# Substitutions in a minibinder against an AP2/ERF domain-containing protein

Target, an AP2/ERF domain-containing protein from Enterobacterales: MEDTVMEKINDLKGNKGKYHKEALRAWHNIHHRVLNCPSYTNVLICEEWYTYSNFYKWFSNNYVAGWDIDKDIKGGNEYSPSNCLFVPKEVNLLFRNVDTRYDKGVVRNGEGFQAQITIDRKNEKLGTYQTIEQAHAAYEVARTERLKKLSLQYPSLSNII

Starting minibinder, 63 residues: MSYKFDMDEIEENLIPIIRDGFMQEAKAQGLSEEYYEDIFYSDEDINKIADELLELIEEELEQ

Predicted structure:
């Protein structure tokens, strides 16, 4: 038995704010991901954000053009005002918790496991290893080096990345 | 019959279709799950495609 009556409600039809286009798209995308994407199986949306005007209020006060909503840096695994912030896409990528068969940055390659990392929209291959643990360790080295560069590029985020 | 199309509703339905199509092609190309999620689920990329398609749809409906 479960309560499945939580459906999103767009309560601002006709009253479009300055960021309506961006916020509406983000709102729909968040709900679509949580409902449909296997990587988001354990991700929640706070009750308030099932009503568009509540999401819009947070969005309009926090939005940075060109940045993405991140739910992973603060560790709560929830889309909510207390857990989300806007960060550059390249930062968001390094903190996303995805539900994968292997550890983050690891895919199967023949009889082994390939370490990889995405930098500047390019998939960088870091080597193929005998174990998942070895491949993941290689990924973590590359991730740590990438975060150092990003903290210099985005000083306002250095405290949390 | 004539319709007054709600472009917000059209956009809501169109975006998942675009995303799913690119995801299927990325998987066929052997791209990693993280890579295709970042490339084909990026709000910026999907929004650019959606803007172009919505503009074409509006032009067709005006004719």
């Amino acid at each position: 038995m479960e309560d499945t009556v939580m459906e999103k409600i767009n309560d601002l039809k006709g009253n479009k704010g300055k960021y309506h286009k961006e916020a509406l798209r983000a709102w729909h995308n968040i709900h679509h991901r949580v409902l449909n994407c296997p990587s988001y199986t354990n991700v929640l949306i706070c009750e308030e954000w099932y009503t568009y005007s509540n999401f819009y209020k947070w969005f309009s006060n926090n939005y940075v053009a060109g940045w993405d909503i991140d739910k992973d840096i603060k560790g709560g695994n929830e889309y909510s005002p207390s857990n989300c912030l806007f960060v550059p896409k390249e930062v968001n990528l390094l903190f996303r918790n995805v539900d994968t068969r292997y550890d983050k940055g690891v895919v199967r390659n023949g009889e082994g496991f390939q370490a990889q990392i995405t930098i500047d929209r390019k998939n960088e291959k870091l080597g193929t290893y005998q174990t998942i643990e070895q491949a993941h360790a290689a990924y973590e080295v590359a991730r740590t080096e990438r975060l150092k560069k990003l903290s210099l590029q985005y000083p306002s985020l250095s405290n949390i990345i | 019959m004539s319709y007054k199309f709600d472009m917000d509703e059209i956009e809501e339905n169109l975006i998942p279709i675009i995303r799913d199509g690119f995801m299927q092609e990325a998987k066929a190309q052997g791209l990693s799950e993280e890579y295709y999620e970042d490339i084909f689920y990026s709000d910026e990329d999907i929004n650019k495609i959606a803007d172009e398609l919505l503009e074409l749809i509006e032009e067709e409906l005006e004719q």

The site is largely helical and rich in basic side chains. Binder helix 1 runs along target Leu24, Arg25, His28 and His32, helix 2 meets target Ser39, Leu93, Arg96 and Val98, and helix 3 pairs carboxylates with target Lys21, Arg25, Arg33 and Arg121. All structures and binding outcomes here come from computation, not experiment.

## Trial 1: p.Pro16Ser

The helix 1 substitution p.Pro16Ser comes out ahead in the prediction and becomes the running best. Proline rests against target His32, whereas serine hydrogen-bonds to target His28. The gain may reflect this bond, or the removal of proline, which cannot donate a helical backbone hydrogen bond.

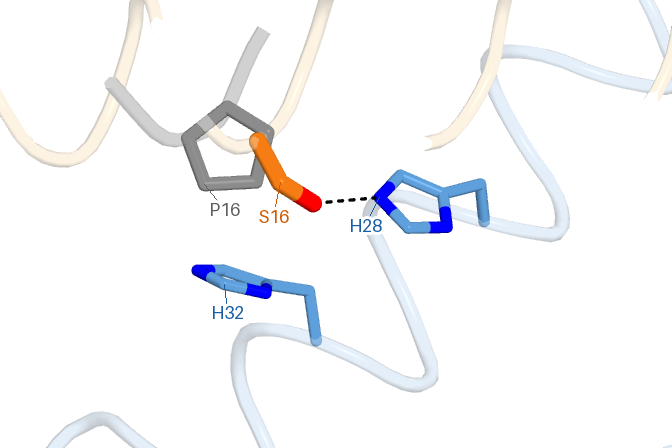
The p.Pro16Ser site, with the old side chain gray, the new one orange, and target His28 and His32 blue. These views use one predicted model apiece and draw its polar contacts as dashes; some don't hold up in repeat predictions, and the text doesn't count them.

## Trial 2: p.Tyr3Phe and p.Ile15Pro

Combining p.Tyr3Phe with p.Ile15Pro weakens the modelled interaction, and neither is kept. Binder loop residue Tyr3 has no lasting target contact, while Ile15 lies against target Arg25 and His28. The variant cannot be placed reliably. Proline may distort helix 1, though its effect is not isolated.

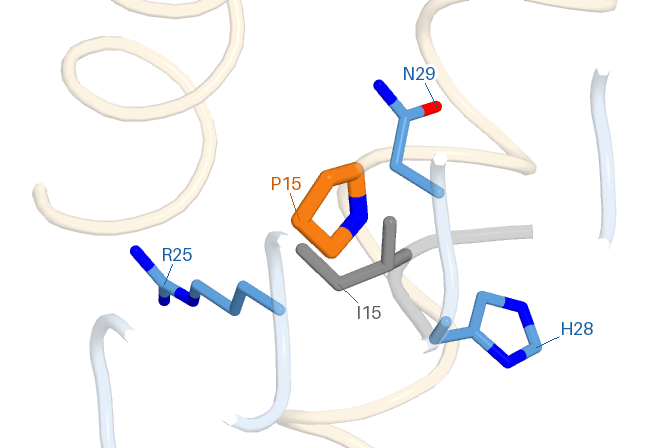
The p.Ile15Pro site beside target Arg25, His28 and Asn29.

## Trial 3: p.Glu12Arg

The calculation strongly disfavors p.Glu12Arg, which is dropped. Binder Glu12, in helix 1, forms a salt bridge with target Lys8, touches Leu24 and hydrogen-bonds to His28. Arginine yields no dependable pose, plausibly because its positive charge is repelled by this basic surface.

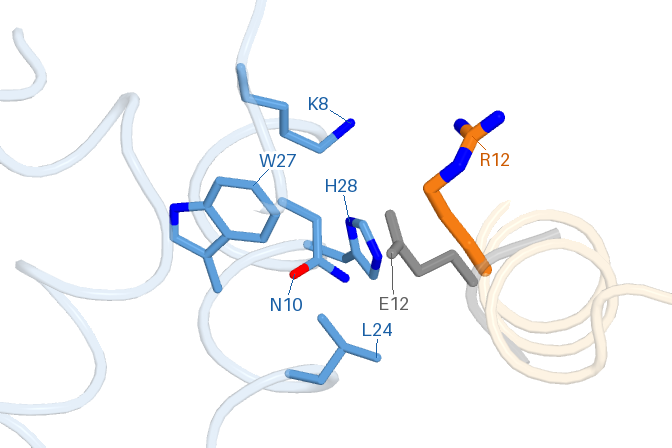
The p.Glu12Arg site among target Lys8, Leu24 and His28.

## Trial 4: p.Ala50His

In helix 3, p.Ala50His falls far behind in the prediction and is discarded. Alanine only grazes target Arg25, and with histidine the binder's placement becomes uncertain. There may be too little room for a ring here.

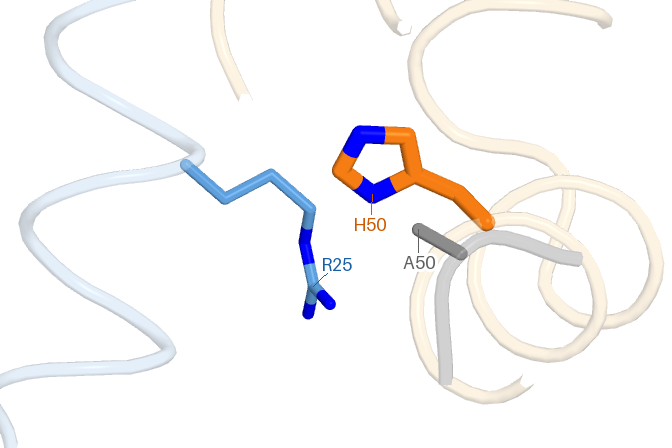
The p.Ala50His site next to target Arg25.

## Trial 5: p.Asp38Phe

The helix 2 substitution p.Asp38Phe is expected to hurt greatly and is not retained. Aspartate pairs with target Lys89 and Arg96 while resting on Leu93. Phenylalanine offers those charges no polar partner, which may explain why no reliable complex emerges.

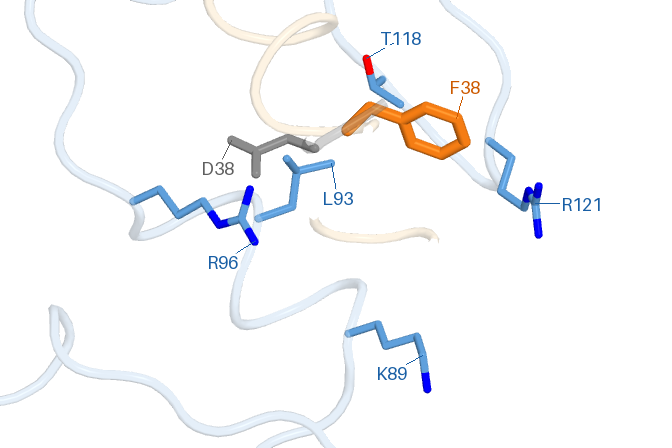
The p.Asp38Phe site with target Lys89, Leu93 and Arg96.

## Trial 6: p.Asp8Glu and p.Ile15Val

Together, p.Asp8Glu and p.Ile15Val are disfavored by the calculation, so the running best stands. The longer glutamate keeps contact with target His20 and Leu24 but loses the Asn10 hydrogen bond and Lys16 salt bridge. The smaller valine gives up target Arg25 and His28 and merely brushes Asn29. Either loss along helix 1 could be responsible.

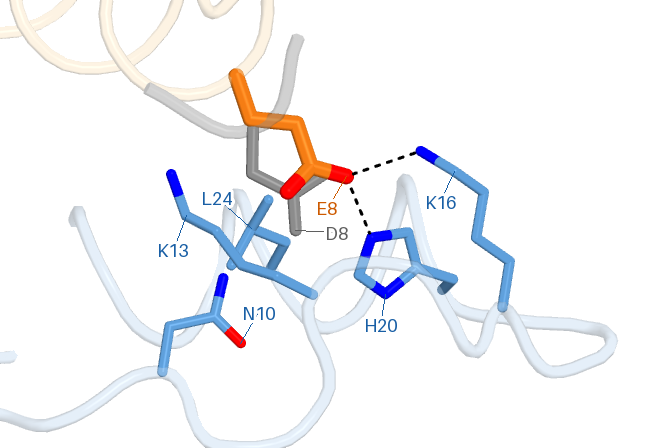
The p.Asp8Glu site near target Asn10, Lys16, His20 and Leu24.

## Trial 7: p.Glu34Ile

With p.Glu34Ile in helix 2, the modelled interaction gets stronger, and the substitution is carried forward. Glutamate lies against target Val98; isoleucine keeps that contact and adds target Ser39. A branched hydrocarbon probably suits the valine's surface better than a carboxylate does.

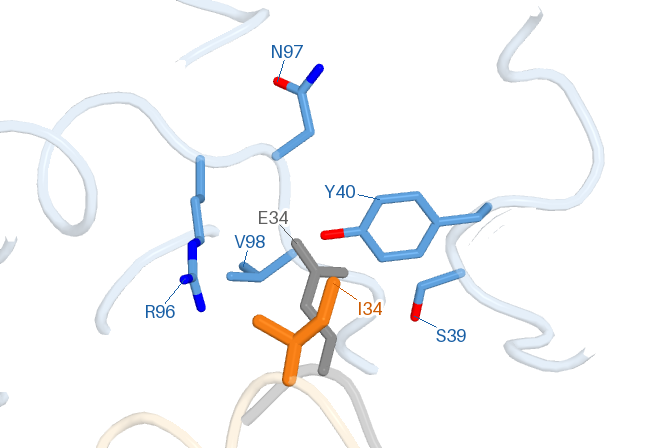
The p.Glu34Ile site with target Ser39, Arg96 and Val98.

## Trial 8: p.Glu12Tyr and p.Ser16Thr

The pair p.Glu12Tyr and p.Ser16Thr comes out far behind in the prediction and is set aside. Tyrosine still touches target His28 but loses the Lys8 salt bridge and Leu24 contact. Threonine lacks serine's hydrogen bond to target His28 and scarcely reaches His32. Losing the acid is a plausible cause, consistent with trial 3.

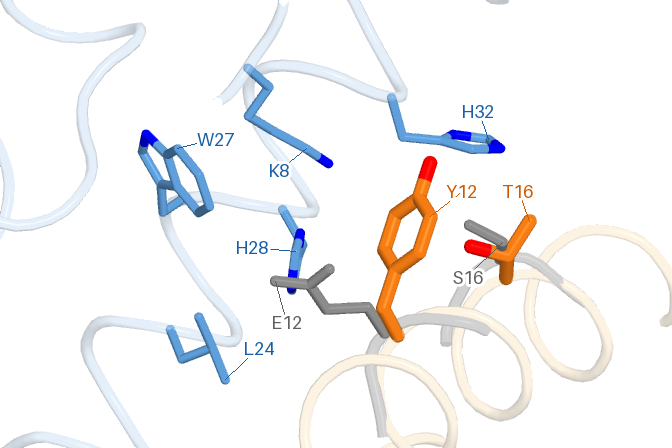
The p.Glu12Tyr and p.Ser16Thr sites along target Lys8, Leu24, His28 and His32.

## Trial 9: p.Phe40Tyr

In helix 2, p.Phe40Tyr leaves the prediction essentially unchanged and is not adopted. Either ring only skims target Arg121, and the added hydroxyl finds no target partner.

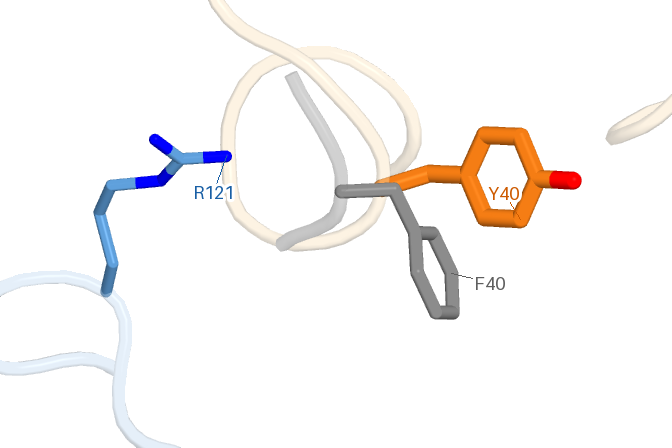
The p.Phe40Tyr site beside target Arg121.

## Trial 10: p.Glu33Asp and p.Asp38Asn

The calculation favors p.Glu33Asp with p.Asp38Asn, and both enter the running best. Binder Asp33 keeps a hydrogen bond to the backbone of target Ser39, adds one to its side chain, and shifts its packing from Cys37 to Pro38. Binder Asn38 stays on target Leu93 and replaces the Arg96 salt bridge with a hydrogen bond. A neutral amide thus appears acceptable, but neither helix 2 substitution can be credited alone.

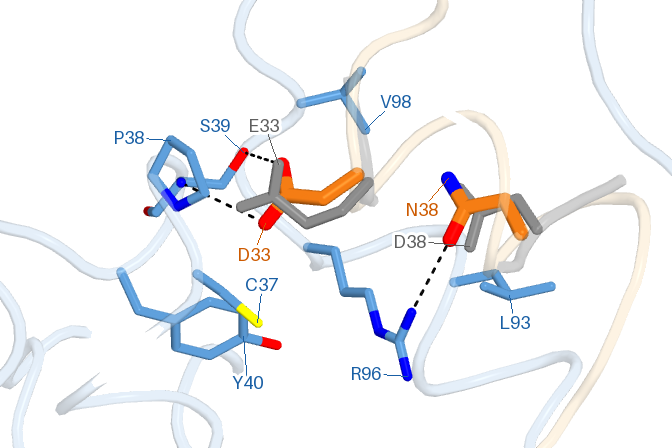
The p.Glu33Asp and p.Asp38Asn sites with target Pro38, Ser39, Leu93 and Arg96.

## Trial 11: p.Arg19Tyr and p.Asn38Asp

Introducing p.Arg19Tyr and p.Asn38Asp makes the modelled interaction much weaker, and neither is kept. In helix 1, tyrosine retains packing against target His32 and Arg33 and adds Cys37, but loses arginine's hydrogen bond to Asn29. Binder Met23 also loses target Asn36 and Cys37. Aspartate restores the salt bridge to target Arg96 seen in earlier running bests, so tyrosine seems the likelier cause.

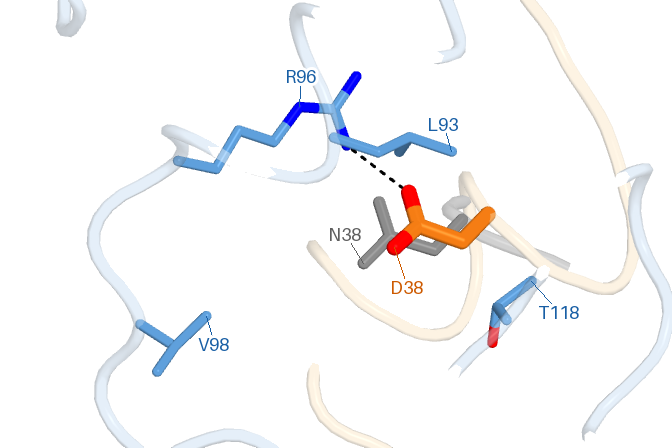
The p.Asn38Asp site near target Leu93 and Arg96.

## Trial 12: p.Tyr41Asp

The loop substitution p.Tyr41Asp is heavily disfavored by the calculation and is dropped. Tyrosine lightly touches target Lys89 and Arg121, whereas aspartate makes a backbone hydrogen bond with Arg96. The binder shifts, and its Asp33 and Ile34 lose contacts with target Ser39, which may outweigh the new bond.

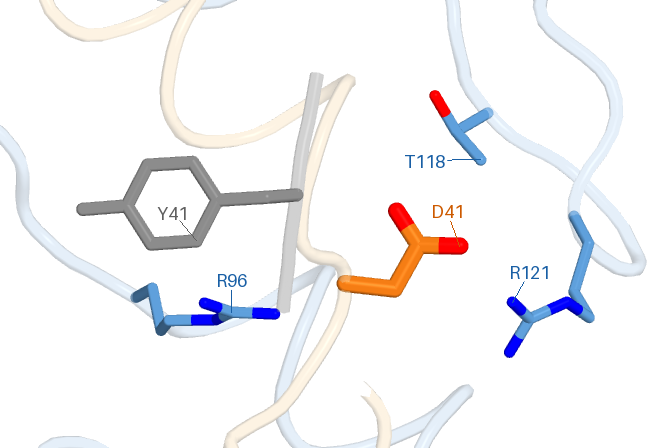
The p.Tyr41Asp site near target Arg96 and Arg121, with the old binder overlaid on the new pose.

## Trial 13: p.Met23Ile and p.Phe40Tyr

Pairing p.Met23Ile with p.Phe40Tyr is expected to hurt substantially, leaving the running best unchanged. Methionine extends from helix 1 onto target Asn36 and Cys37, while isoleucine only grazes His32 and Cys37. Binder position 40 stays at the fringe of target Arg121. Since tyrosine alone is neutral in trial 9, isoleucine's shorter reach is the probable cause.

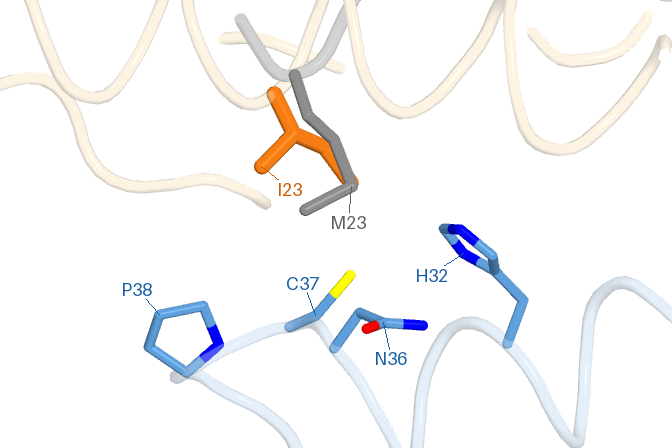
The p.Met23Ile site with target His32, Asn36 and Cys37.

## Trial 14: p.Ser16Thr and p.Asn47Ala

The combination of p.Ser16Thr and p.Asn47Ala comes out ahead in the prediction and becomes the running best. With binder Glu12 present, unlike in trial 8, threonine keeps the hydrogen bond to target His28 and also nestles against His32. In helix 3, alanine trades a backbone hydrogen bond with target Arg25 for packing against it. Either added contact may contribute.

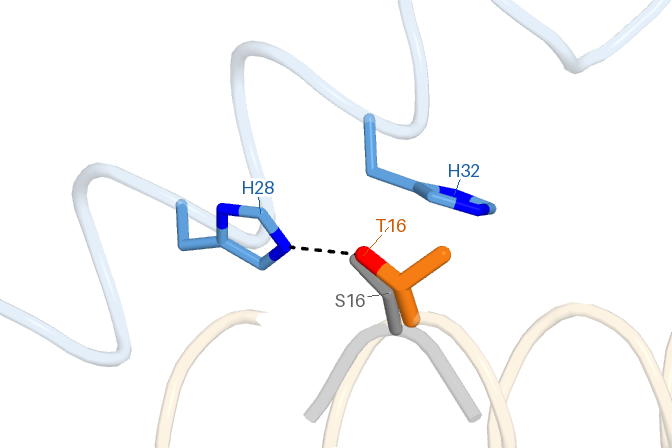
The p.Ser16Thr site beside target His28 and His32.

## Trial 15: p.Tyr36Ile and p.Phe40Tyr

With p.Tyr36Ile and p.Phe40Tyr, the modelled interaction gets far weaker, and both are discarded. Binder position 36 has no persistent target contact before or after, and Tyr40 only approaches target Arg121, so direct contacts do not explain the result. Binder Arg19 and Met23 lose contacts, suggesting that Tyr36 may support the helical arrangement.

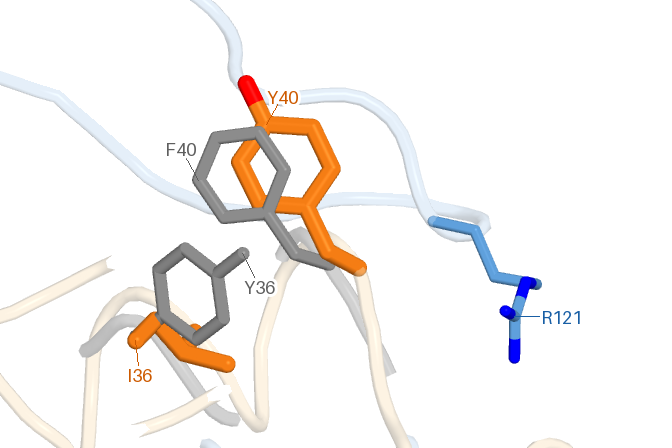
The p.Tyr36Ile and p.Phe40Tyr sites with target Arg121.

## Trial 16: p.Phe40Tyr and p.Ala47Asn

The calculation disfavors p.Phe40Tyr with p.Ala47Asn, so the running best stands. Neither ring at binder position 40 steadily engages the target. Asparagine regains the backbone hydrogen bond with target Arg25, but binder positions 47 and 11 stop packing against that arginine. Given trial 9, this suggests a preference for alanine.

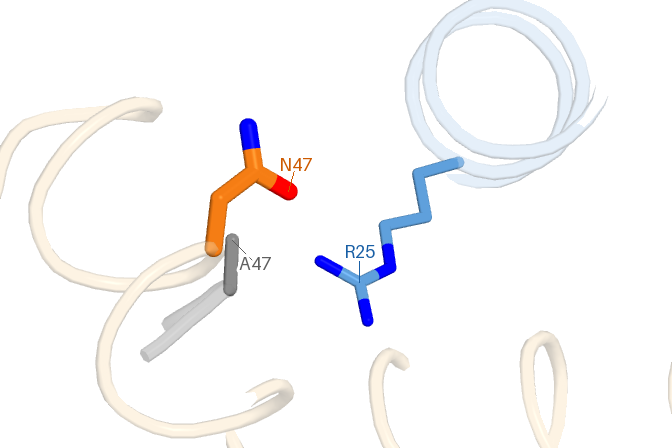
The p.Ala47Asn site next to target Arg25.

## Trial 17: p.Tyr41Asp

Applied to the current running best, p.Tyr41Asp again lands far behind in the prediction and is dropped. Tyrosine's faint contact with target Arg121 gives way to salt bridges with Lys89 and Arg96. The binder moves, however, separating its Asp6 from target Lys13 and its Asp8 from target Asn10. The new charge pairs appear to come at the expense of distant contacts.

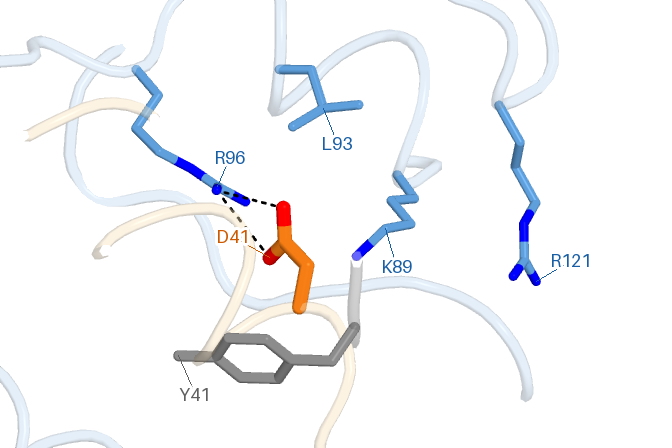
The p.Tyr41Asp site among target Lys89, Arg96 and Arg121.

## Trial 18: p.Arg19Tyr and p.Tyr41Asp

Together, p.Arg19Tyr and p.Tyr41Asp are expected to hurt severely, and neither is retained. Binder Arg19 hydrogen-bonds to target Asn29 and His32, while binder Tyr41 skims target Arg121. The variant has no trustworthy pose, so the effects cannot be separated.

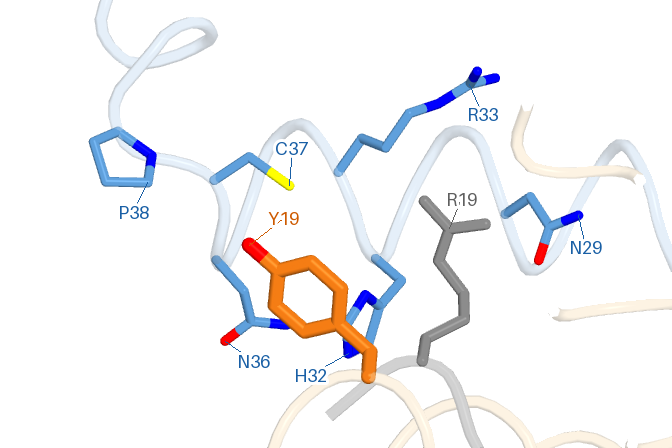
The p.Arg19Tyr site with target Asn29, His32 and Arg33.

## Trial 19: p.Phe40Tyr and p.Tyr41Asp

Combining p.Phe40Tyr and p.Tyr41Asp greatly weakens the modelled interaction, and the running best holds. In a shifted pose, these formerly peripheral positions engage: binder Tyr40 meets target Asn29, His32, Arg33 and Cys37, and binder Asp41 pairs with target Lys89. These gains apparently fail to offset losses elsewhere, including those of binder Asp8 with target Asn10 and Leu24.

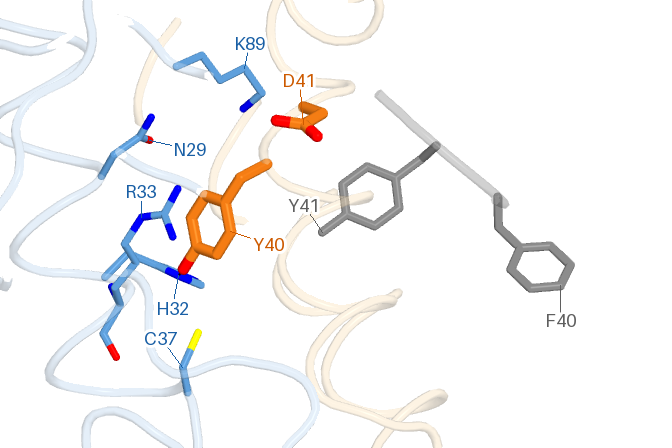
The p.Phe40Tyr and p.Tyr41Asp sites near target His32, Arg33 and Lys89, with the old binder overlaid on the new pose.

## What the predictions favor

The overall best design comes from trial 14: MSYKFDMDEIEENLITIIRDGFMQEAKAQGLSDIYYENIFYSDEDIAKIADELLELIEEELEQ

It carries p.Pro16Thr, p.Glu33Asp, p.Glu34Ile, p.Asp38Asn and p.Asn47Ala, and is far ahead of the start in the prediction, with a confidently modelled interface.

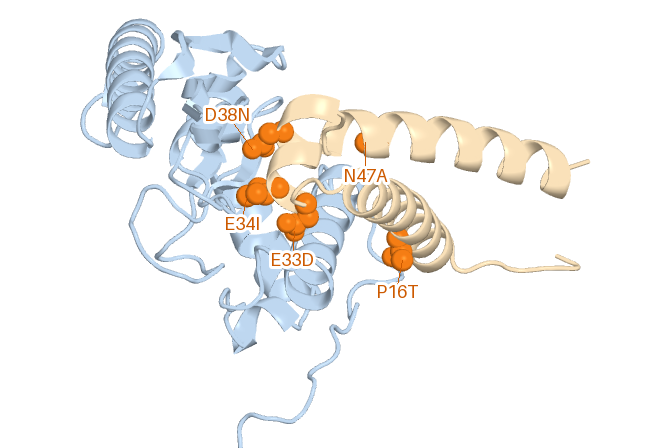
The final complex, with the target pale blue, the binder pale orange, and side chains that differ from the start as orange spheres.

The predictions favor an acidic binder with closely fitted packing. On helix 1, this means Asp8 and Glu12 facing target lysines, Ile15 against target Arg25 and His28, a small hydroxyl-bearing residue at 16, and the long side chains of Arg19 and Met23. On helix 2, they favor hydrophobic Ile34 and, as a pair, short polar Asp33 and Asn38. On helix 3, alanine suits positions 47 and 50 near target Arg25. Binder Glu37, Asp43, Asp45 and Asp51 supply further modelled salt bridges, though none is varied here.

The calculation argues against a charge reversal at binder position 12, bulky rings at 38 or 50, and probably proline in helix 1 or the loss of Tyr36. Extra negative charge is not always favored: aspartate at 41 can gain salt bridges, yet it displaces the binder and consistently weakens the predicted interaction.